The target is the PTS EIIB type-3 domain of the PTS system lactose-specific EIICB component from Lacticaseibacillus casei.

Target sequence: EVDVLVLCAGGGTSGILANALNKLSKERGLKLSAAARAYGQDMDLIKDMNMVILAPQMESMKGNLKKITDKYGVKLVTTTGRQYIELTNNGDMALDFVESNL

Starting binder sequence: MLSKERITELYEEFAKGADDHNLFIDEDGDLVVEFFLAVPANGDPGSSERELRYAEFTFDKDTYELTEAYMEPGNNEAAIKFMEDFKKLVQ

The two are predicted to dock like this:
Amino acid sequence: EVDVLVLCAGGGTSGILANALNKLSKERGLKLSAAARAYGQDMDLIKDMNMVILAPQMESMKGNLKKITDKYGVKLVTTTGRQYIELTNNGDMALDFVESNL
Amino acid sequence: MLSKERITELYEEFAKGADDHNLFIDEDGDLVVEFFLAVPANGDPGSSERELRYAEFTFDKDTYELTEAYMEPGNNEAAIKFMEDFKKLVQ
């Protein structure tokens, strides 16, 4: 199973992307599960993930997160604002993004 | 008339009404303001599902004139008003 964590600044937009991924994964019978957290919330979850997608407003925290994700062998992927909105609104693009960055 | 300080003040005010937001310097050195707005899916005010709308405003690093307004409000009236109000104040 591919376990994905989407991190945002706290406004909850990561939940929208995680829901888009989970909905399409379920529809297609894929072995993919997505969770959403605000940065700082339940960060122990990272060790159990295959990938962390960092929302664009969290770019400044990339360095701190990379230390953690490297420690646990977790992929860290960043997004731009325009990219993030495309992924959030298009589940197929979000799945392709996850698969291409594994 | 428009300064980095004034843009920042407007950003902070509008950020109160956005679901996520950011103010940053891009790789060209320009000041960028972005807003994310969660709206009911499929234009259905009763929907519990959310869709995301986005705006990004870029300001010249030297003059702070608006050089790009990238706006994706969809057909949501509140998102349209939010983004157009910000744009009007920074033009």

Nothing here was measured: all structures and outcomes are computed predictions.

What happens if the binder's aspartate 20 goes to glutamine, phenylalanine 36 to isoleucine and glutamate 68 to asparagine? Asp20 hydrogen-bonds to target Thr13 and Gln57, Phe36 rests against target Pro56, Gly81 and Tyr84, and Glu68 forms a salt bridge with target Arg82.

The design is far inferior by the score, so the starting binder remains the baseline. The model finds no reliable binding position. Removing an aromatic ring and two negative charges may weaken several contacts at once.

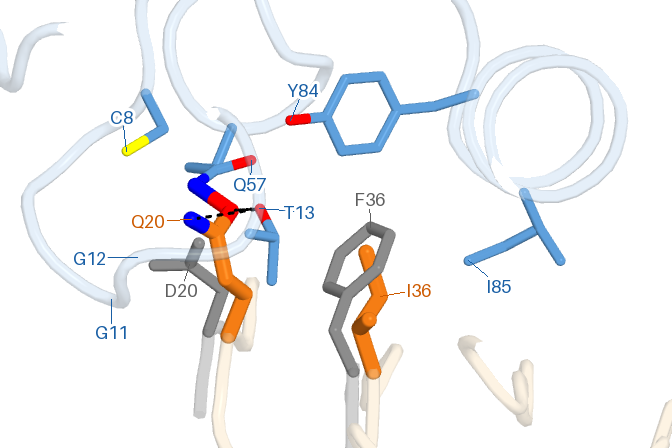
Aspartate 20 to glutamine and phenylalanine 36 to isoleucine, with old side chains gray, new ones orange, and target residues, including Thr13, Gln57 and Tyr84, blue. In every panel, a dashed line is a polar contact in that particular model; some don't hold up in repeat predictions, and the text doesn't count them.

What about aspartate 20 to glutamate, glutamate 72 to lysine and isoleucine 80 to valine? Only Asp20 has steady target partners, Thr13 and Gln57.

By the model, this design is far more likely to bind, and it becomes the baseline. Glu20 keeps both partners, lies against target Cys8, Ala9 and Gly11, and hydrogen-bonds to the target backbone at Gly10, Gly11 and Gly12. Binder Phe36 also gains contact with target Gln57. The extra methylene probably lets the carboxylate reach this glycine-rich loop, whose backbone NH groups suit a negative charge. Lys72 and Val80 make no steady contact here, though they may still contribute.

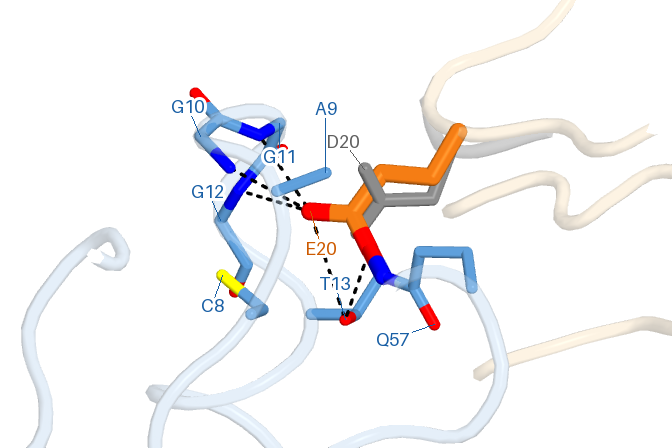
Aspartate 20 to glutamate, with target Cys8 through Thr13 and Gln57.

How does a design fare with aspartate 19 to threonine, serine 48 to glutamate, alanine 55 to glycine and methionine 83 to phenylalanine? Asp19 only grazes target Gly11, and the others have no steady contact.

It is slightly superior by the score, and all four mutations carry forward. Thr19 settles against target Gly11, while binder Glu20 adds a hydrogen bond to the backbone of target Ala9. Removing a negative charge beside Glu20 may help it sit in the loop.

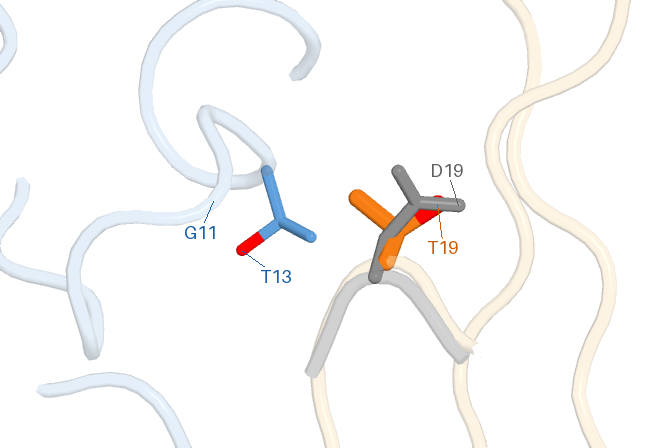
Aspartate 19 to threonine, with target Gly11 and Thr13.

What follows from changing threonine 19 to aspartate, glutamate 20 to aspartate and glycine 55 to alanine? Thr19 and Glu20 both meet the target's glycine-rich loop, while Gly55 has no steady partner.

Binding becomes far less likely, by the model, and the baseline stands. Asp20 still bonds to target Thr13 and Gln57 but loses the loop, which Asp19 hardly reaches. Binder Asn22 and Phe36 also lose contacts, although binder Tyr70 gains a hydrogen bond to target Glu86. The shorter reach at position 20 is a likely cause.

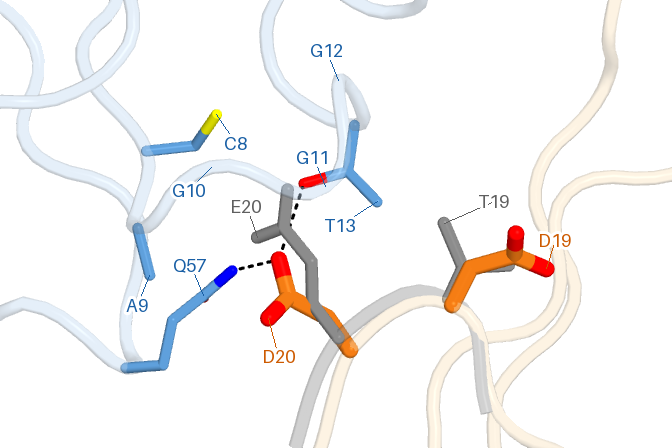
Glutamate 20 to aspartate and threonine 19 to aspartate, with target Cys8 through Thr13 and Gln57.

What is the effect of glycine 55 to alanine, alanine 78 to aspartate, phenylalanine 82 to leucine and phenylalanine 83 to tyrosine? The first lies in the binder's third strand and the rest in its second helix, none in steady contact with the target.

The score is about level, so the baseline is kept. The new residues also stay off the interface. Binder Glu20 loses its hydrogen bond to target Ala9, which suggests that this bond is dispensable.

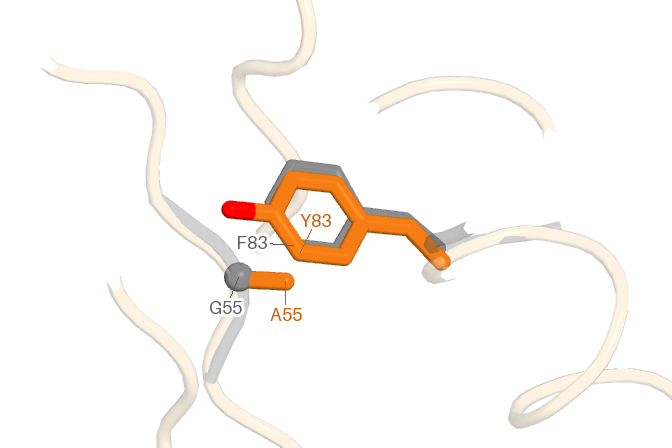
Glycine 55 to alanine and phenylalanine 83 to tyrosine, with no target residue close enough to draw.

What if glutamate 20 goes to aspartate, glycine 55 to methionine, alanine 78 to aspartate and glutamate 84 to lysine? Only Glu20 engages the target, at the loop, Thr13 and Gln57.

By the score the design is far inferior, and it is dropped. Asp20 retains Thr13 and Gln57, but bonds to the loop backbone only at Gly11. Binder Thr19 and Phe36 now touch target Thr13, and binder Lys72 touches target Ile85, apparently without making up for the lost hydrogen bonds.

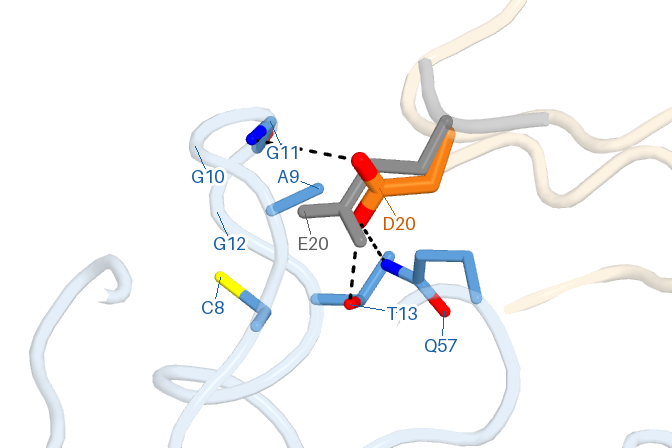
Glutamate 20 to aspartate, with target Cys8 through Thr13 and Gln57.

How do glutamate 20 to serine, glutamate 34 to tryptophan, leucine 52 to histidine and glutamate 56 to lysine play out? Glu20 holds the target loop, and Glu34 skims target Pro56, Gln57 and Gly81. Leu52 nestles among target Thr13, Ile16, Tyr84, Ile85 and Thr88, and Glu56 pairs with target Arg82.

The model rates this design far less likely to bind, leaving the baseline unchanged. No dependable complex emerges. Serine is probably too short for the loop, histidine too polar for the leucine's surroundings, and lysine repelled by Arg82, but these effects cannot be separated.

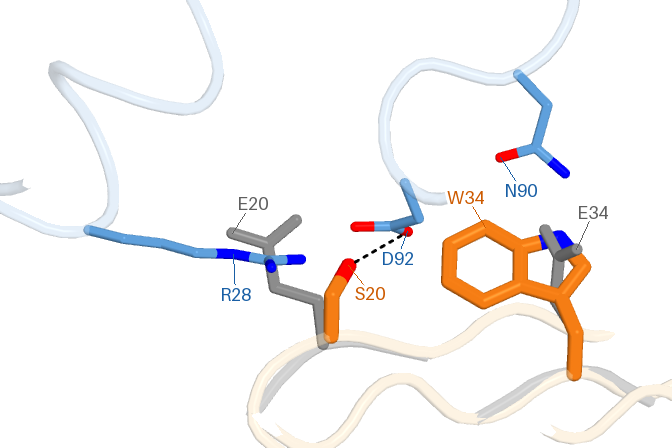
Glutamate 20 to serine and glutamate 34 to tryptophan, with the baseline overlaid on the new pose and target Arg28, Asn90 and Asp92 drawn.

What comes of aspartate 62 to glutamate, glutamate 65 to lysine and alanine 78 to valine? These binder loop and helix residues have no steady target contacts.

The design is about as likely to bind as the baseline, by the model, and is not adopted. No new contacts appear, which may explain why even a charge reversal is tolerated.

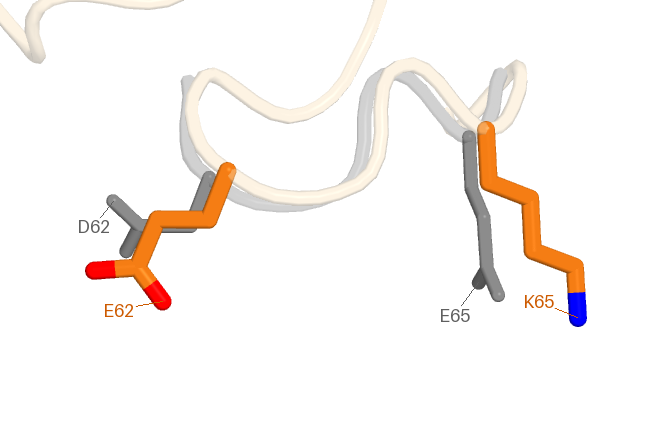
Aspartate 62 to glutamate and glutamate 65 to lysine, with no target residue in range.

Where does a design land with glutamate 20 to aspartate, serine 47 to glutamine, lysine 72 to arginine and lysine 81 to glutamine? Glu20 is bonded into the target loop, and the others lack steady partners.

It is far inferior by the score, so the baseline holds. Asp20 again bonds to the loop only at Gly11. Binder Thr19 and Phe36 pick up target Thr13, but the former loses target Gly11 and the latter target Gln57 and Gly81. Charge without sufficient length seems inadequate at position 20.

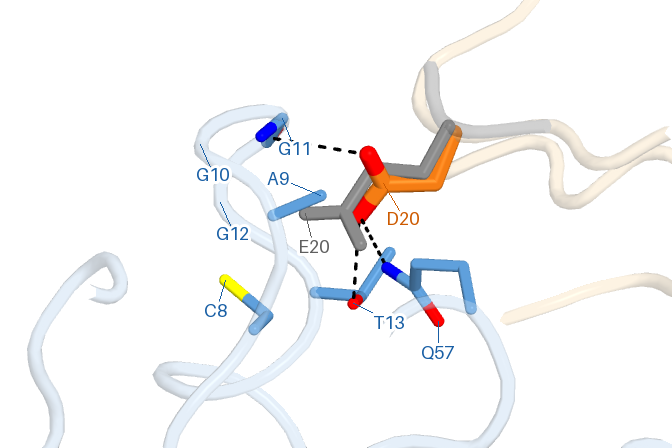
Glutamate 20 to aspartate, beside target Cys8 through Thr13 and Gln57.

What happens with glutamate 65 to lysine, proline 73 to isoleucine and glutamate 77 to proline? The first two sit in binder loops and the third in the second helix, all without steady target contact.

Slightly superior by the score, this design becomes the baseline. The new residues make no steady contacts either, and binder Glu20 gives up its hydrogen bond to target Ala9. The contacts do not explain the gain.

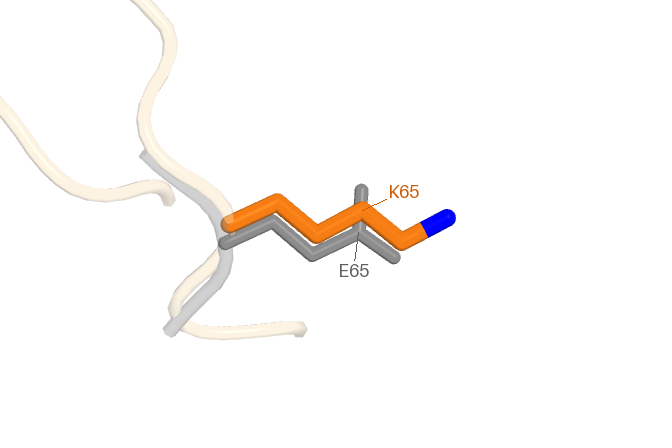
Glutamate 65 to lysine, with no target residue near enough to show.

What about asparagine 22 to histidine, tyrosine 54 to leucine and glutamate 68 to threonine? Asn22 touches target Gln57, Tyr54 lies across target Gly81, Arg82 and Ile85, and Glu68 pairs with that same arginine.

By the model, binding is far less likely, and the mutations are discarded. The binder cannot be placed with confidence. Losing both a flat ring and a counter-charge around Arg82 is a plausible reason, though His22 may share the blame.

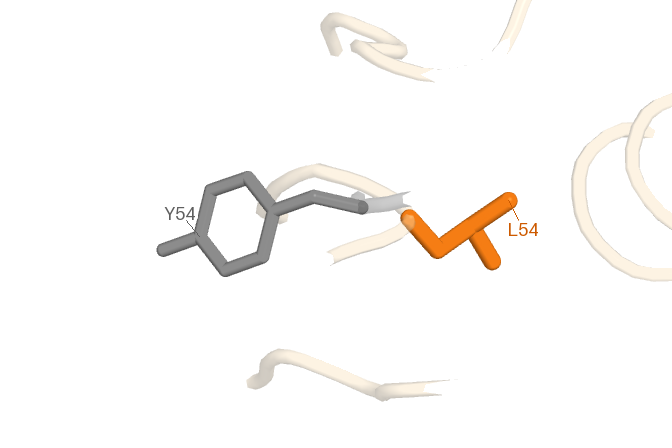
Tyrosine 54 to leucine, with the baseline overlaid on the new pose and no target residue in range.

How does the model respond to leucine 52 to histidine, tyrosine 54 to tryptophan, glutamate 56 to tyrosine and glutamate 68 to tyrosine? Leu52 and Tyr54 both contact target Ile85 and its neighbours, and both glutamates form salt bridges with target Arg82.

The result is far inferior by the score, and the baseline stays. No convincing arrangement is predicted. The new rings may crowd the surface, and neither tyrosine supplies a negative charge for Arg82.

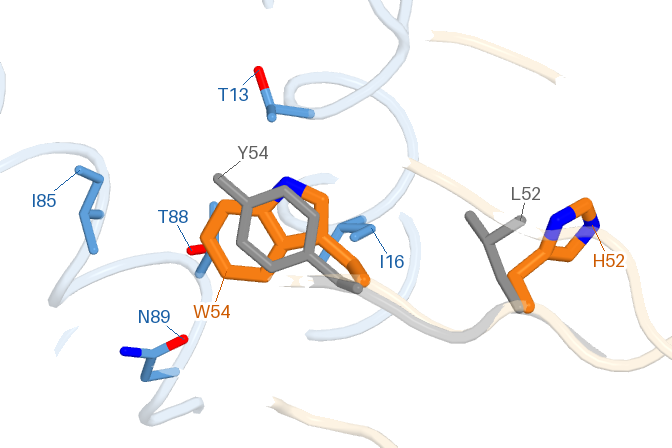
Tyrosine 54 to tryptophan and leucine 52 to histidine, with target Thr13, Ile16, Ile85, Thr88 and Asn89.

What if threonine 19 goes to aspartate, lysine 72 to glycine and isoleucine 73 to glycine? Thr19 touches target Gly11, and Ile73 has no steady partner. In the current baseline, Lys72 leans on target Ile85 and forms a salt bridge with target Glu86.

This design is less likely to bind, by the model, and is set aside. All three new residues only brush the target, and the salt bridge disappears. Binder Glu20 loses its contact with target Ala9 and its bond to Gly10, and binder Phe36 loses target Gln57. These losses may all contribute, as may the flexibility of adjacent glycines.

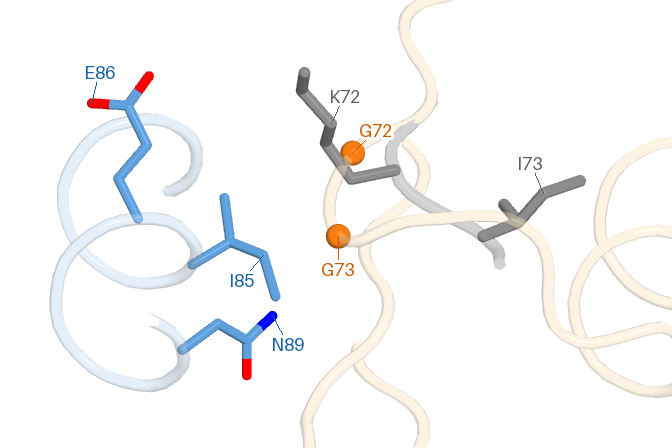
Lysine 72 to glycine and isoleucine 73 to glycine, with target Ile85, Glu86 and Asn89.

What results from phenylalanine 36 to asparagine, leucine 52 to asparagine and glutamate 68 to tryptophan? Phe36 and Leu52 cover the patch around target Tyr84, while Glu68 pairs with target Arg82.

The score marks the design as far inferior, and it is not kept. Its position on the target is uncertain. Small polar amides are probably poor cover for a largely nonpolar patch, and tryptophan cannot make the salt bridge.

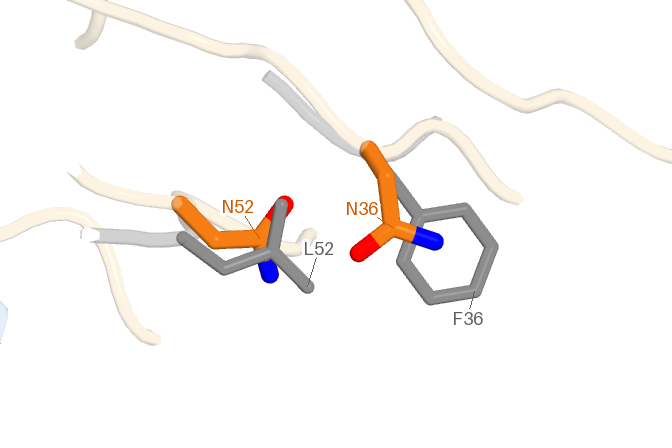
Leucine 52 to asparagine and phenylalanine 36 to asparagine, with the baseline overlaid on the new pose and no target residue in range.

How does a design do with asparagine 22 to isoleucine, leucine 23 to isoleucine and lysine 88 to glutamate? Only Asn22 has a steady contact, with target Gln57.

It is far less likely to bind, by the model, so the baseline remains. No trustworthy binding position is found. Both designs that replace Asn22 fare this way, hinting that a small amide suits the spot beside Gln57, although neither isolates that mutation.

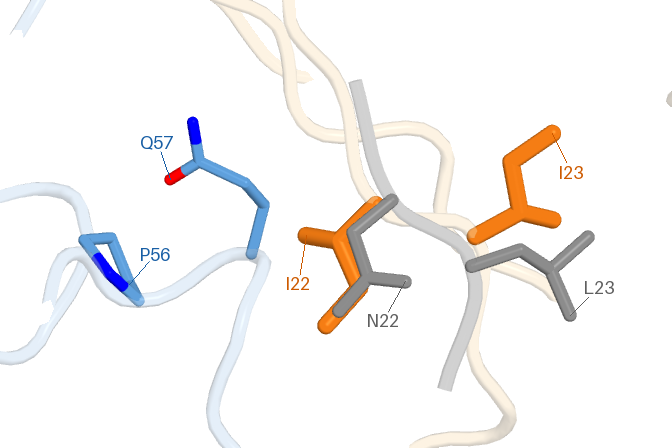
Asparagine 22 to isoleucine and leucine 23 to isoleucine, with target Pro56 and Gln57.

What follows from glycine 17 to asparagine, threonine 19 to aspartate, methionine 71 to tyrosine and lysine 72 to arginine? Thr19 meets target Gly11, Lys72 meets target Ile85 and Glu86, and the other two have no steady contacts.

Far inferior by the score, the design is dropped. Arg72 preserves the lysine's contacts, Asn17 and Tyr71 stay off the interface, and binder Tyr70 gains a hydrogen bond to target Glu86. However, Asp19 scarcely reaches Gly11, and binder Glu20 loses target Ala9 and its bonds to the backbone of target Gly10 and Thr13. A neighbouring carboxylate may again be unsettling Glu20.

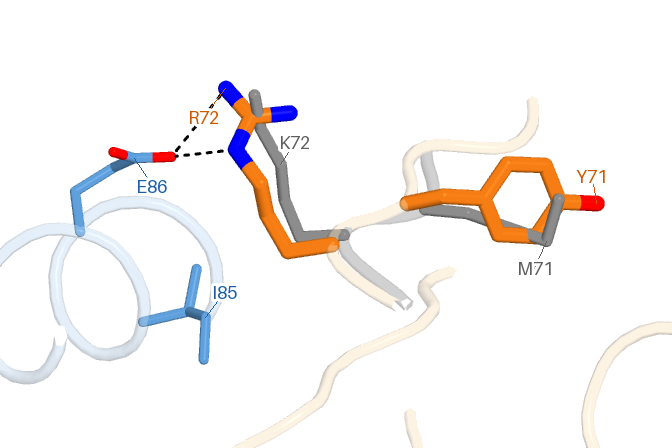
Lysine 72 to arginine and methionine 71 to tyrosine, with target Ile85 and Glu86.

What is the effect of glutamate 20 to aspartate, glycine 55 to phenylalanine and aspartate 62 to glutamate? Glu20 bonds to the target backbone from Gly10 through Thr13, while the others have no steady partners.

The model makes binding far less likely, and the baseline is retained. Of those backbone bonds Asp20 keeps only the one to Gly11, and Phe55 and Glu62 add no steady contact. Binder Phe36 trades target Gln57 and Gly81 for Thr13, and binder Leu52 loses its backbone hydrogen bond to target Asn89. Every return to Asp20 has fared this way with different companions, which points strongly to side-chain length.

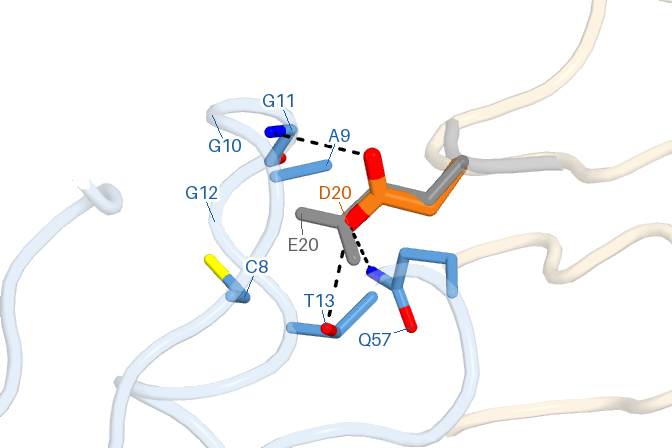
Glutamate 20 to aspartate, shown with target Cys8 through Thr13 and Gln57.

The best design overall carries Thr19, Glu20, Glu48, Gly55, Lys65, Lys72, Ile73, Pro77, Val80 and Phe83. It is far superior to the start by the score, and its interface is predicted with confidence.

Final binder sequence: MLSKERITELYEEFAKGATEHNLFIDEDGDLVVEFFLAVPANGDPGSEERELRYGEFTFDKDTYKLTEAYMKIGNNPAAVKFFEDFKKLVQ

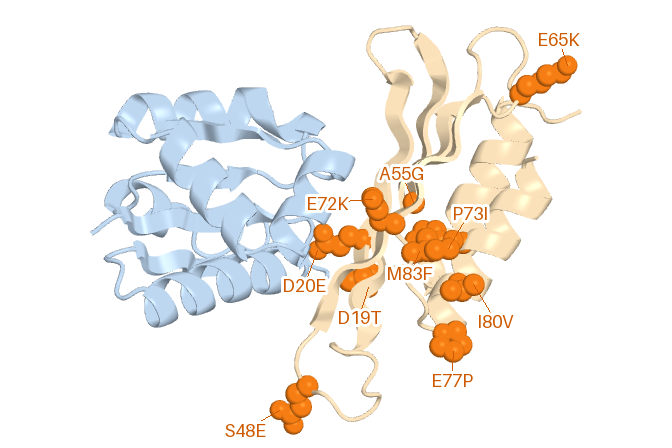
The whole final complex, with the target pale blue, the binder pale orange and side chains that differ from the start as orange spheres.

The predictions most clearly favor glutamate at binder position 20, long enough to reach the backbone of the target's glycine-rich loop while bonding to Thr13 and Gln57. Beside it, they favor neutral threonine at 19 and, less certainly, asparagine at 22.

They also favor keeping hydrophobic binder residues, Phe36 and Leu52, on the patch around target Tyr84. Target Arg82 is met by the binder's aromatic Tyr54 and Tyr70 and acidic Glu56 and Glu68, while a long, positive side chain at binder position 72 suits target Ile85 and Glu86. These preferences are inferred from modelled contacts and grouped mutations, so their individual weights are unknown.

The predictions argue against aspartate at 19 or 20, polar replacements at 36 or 52, and removing the acids around target Arg82. Designs that change only positions away from the interface shift the predicted outcome slightly at most.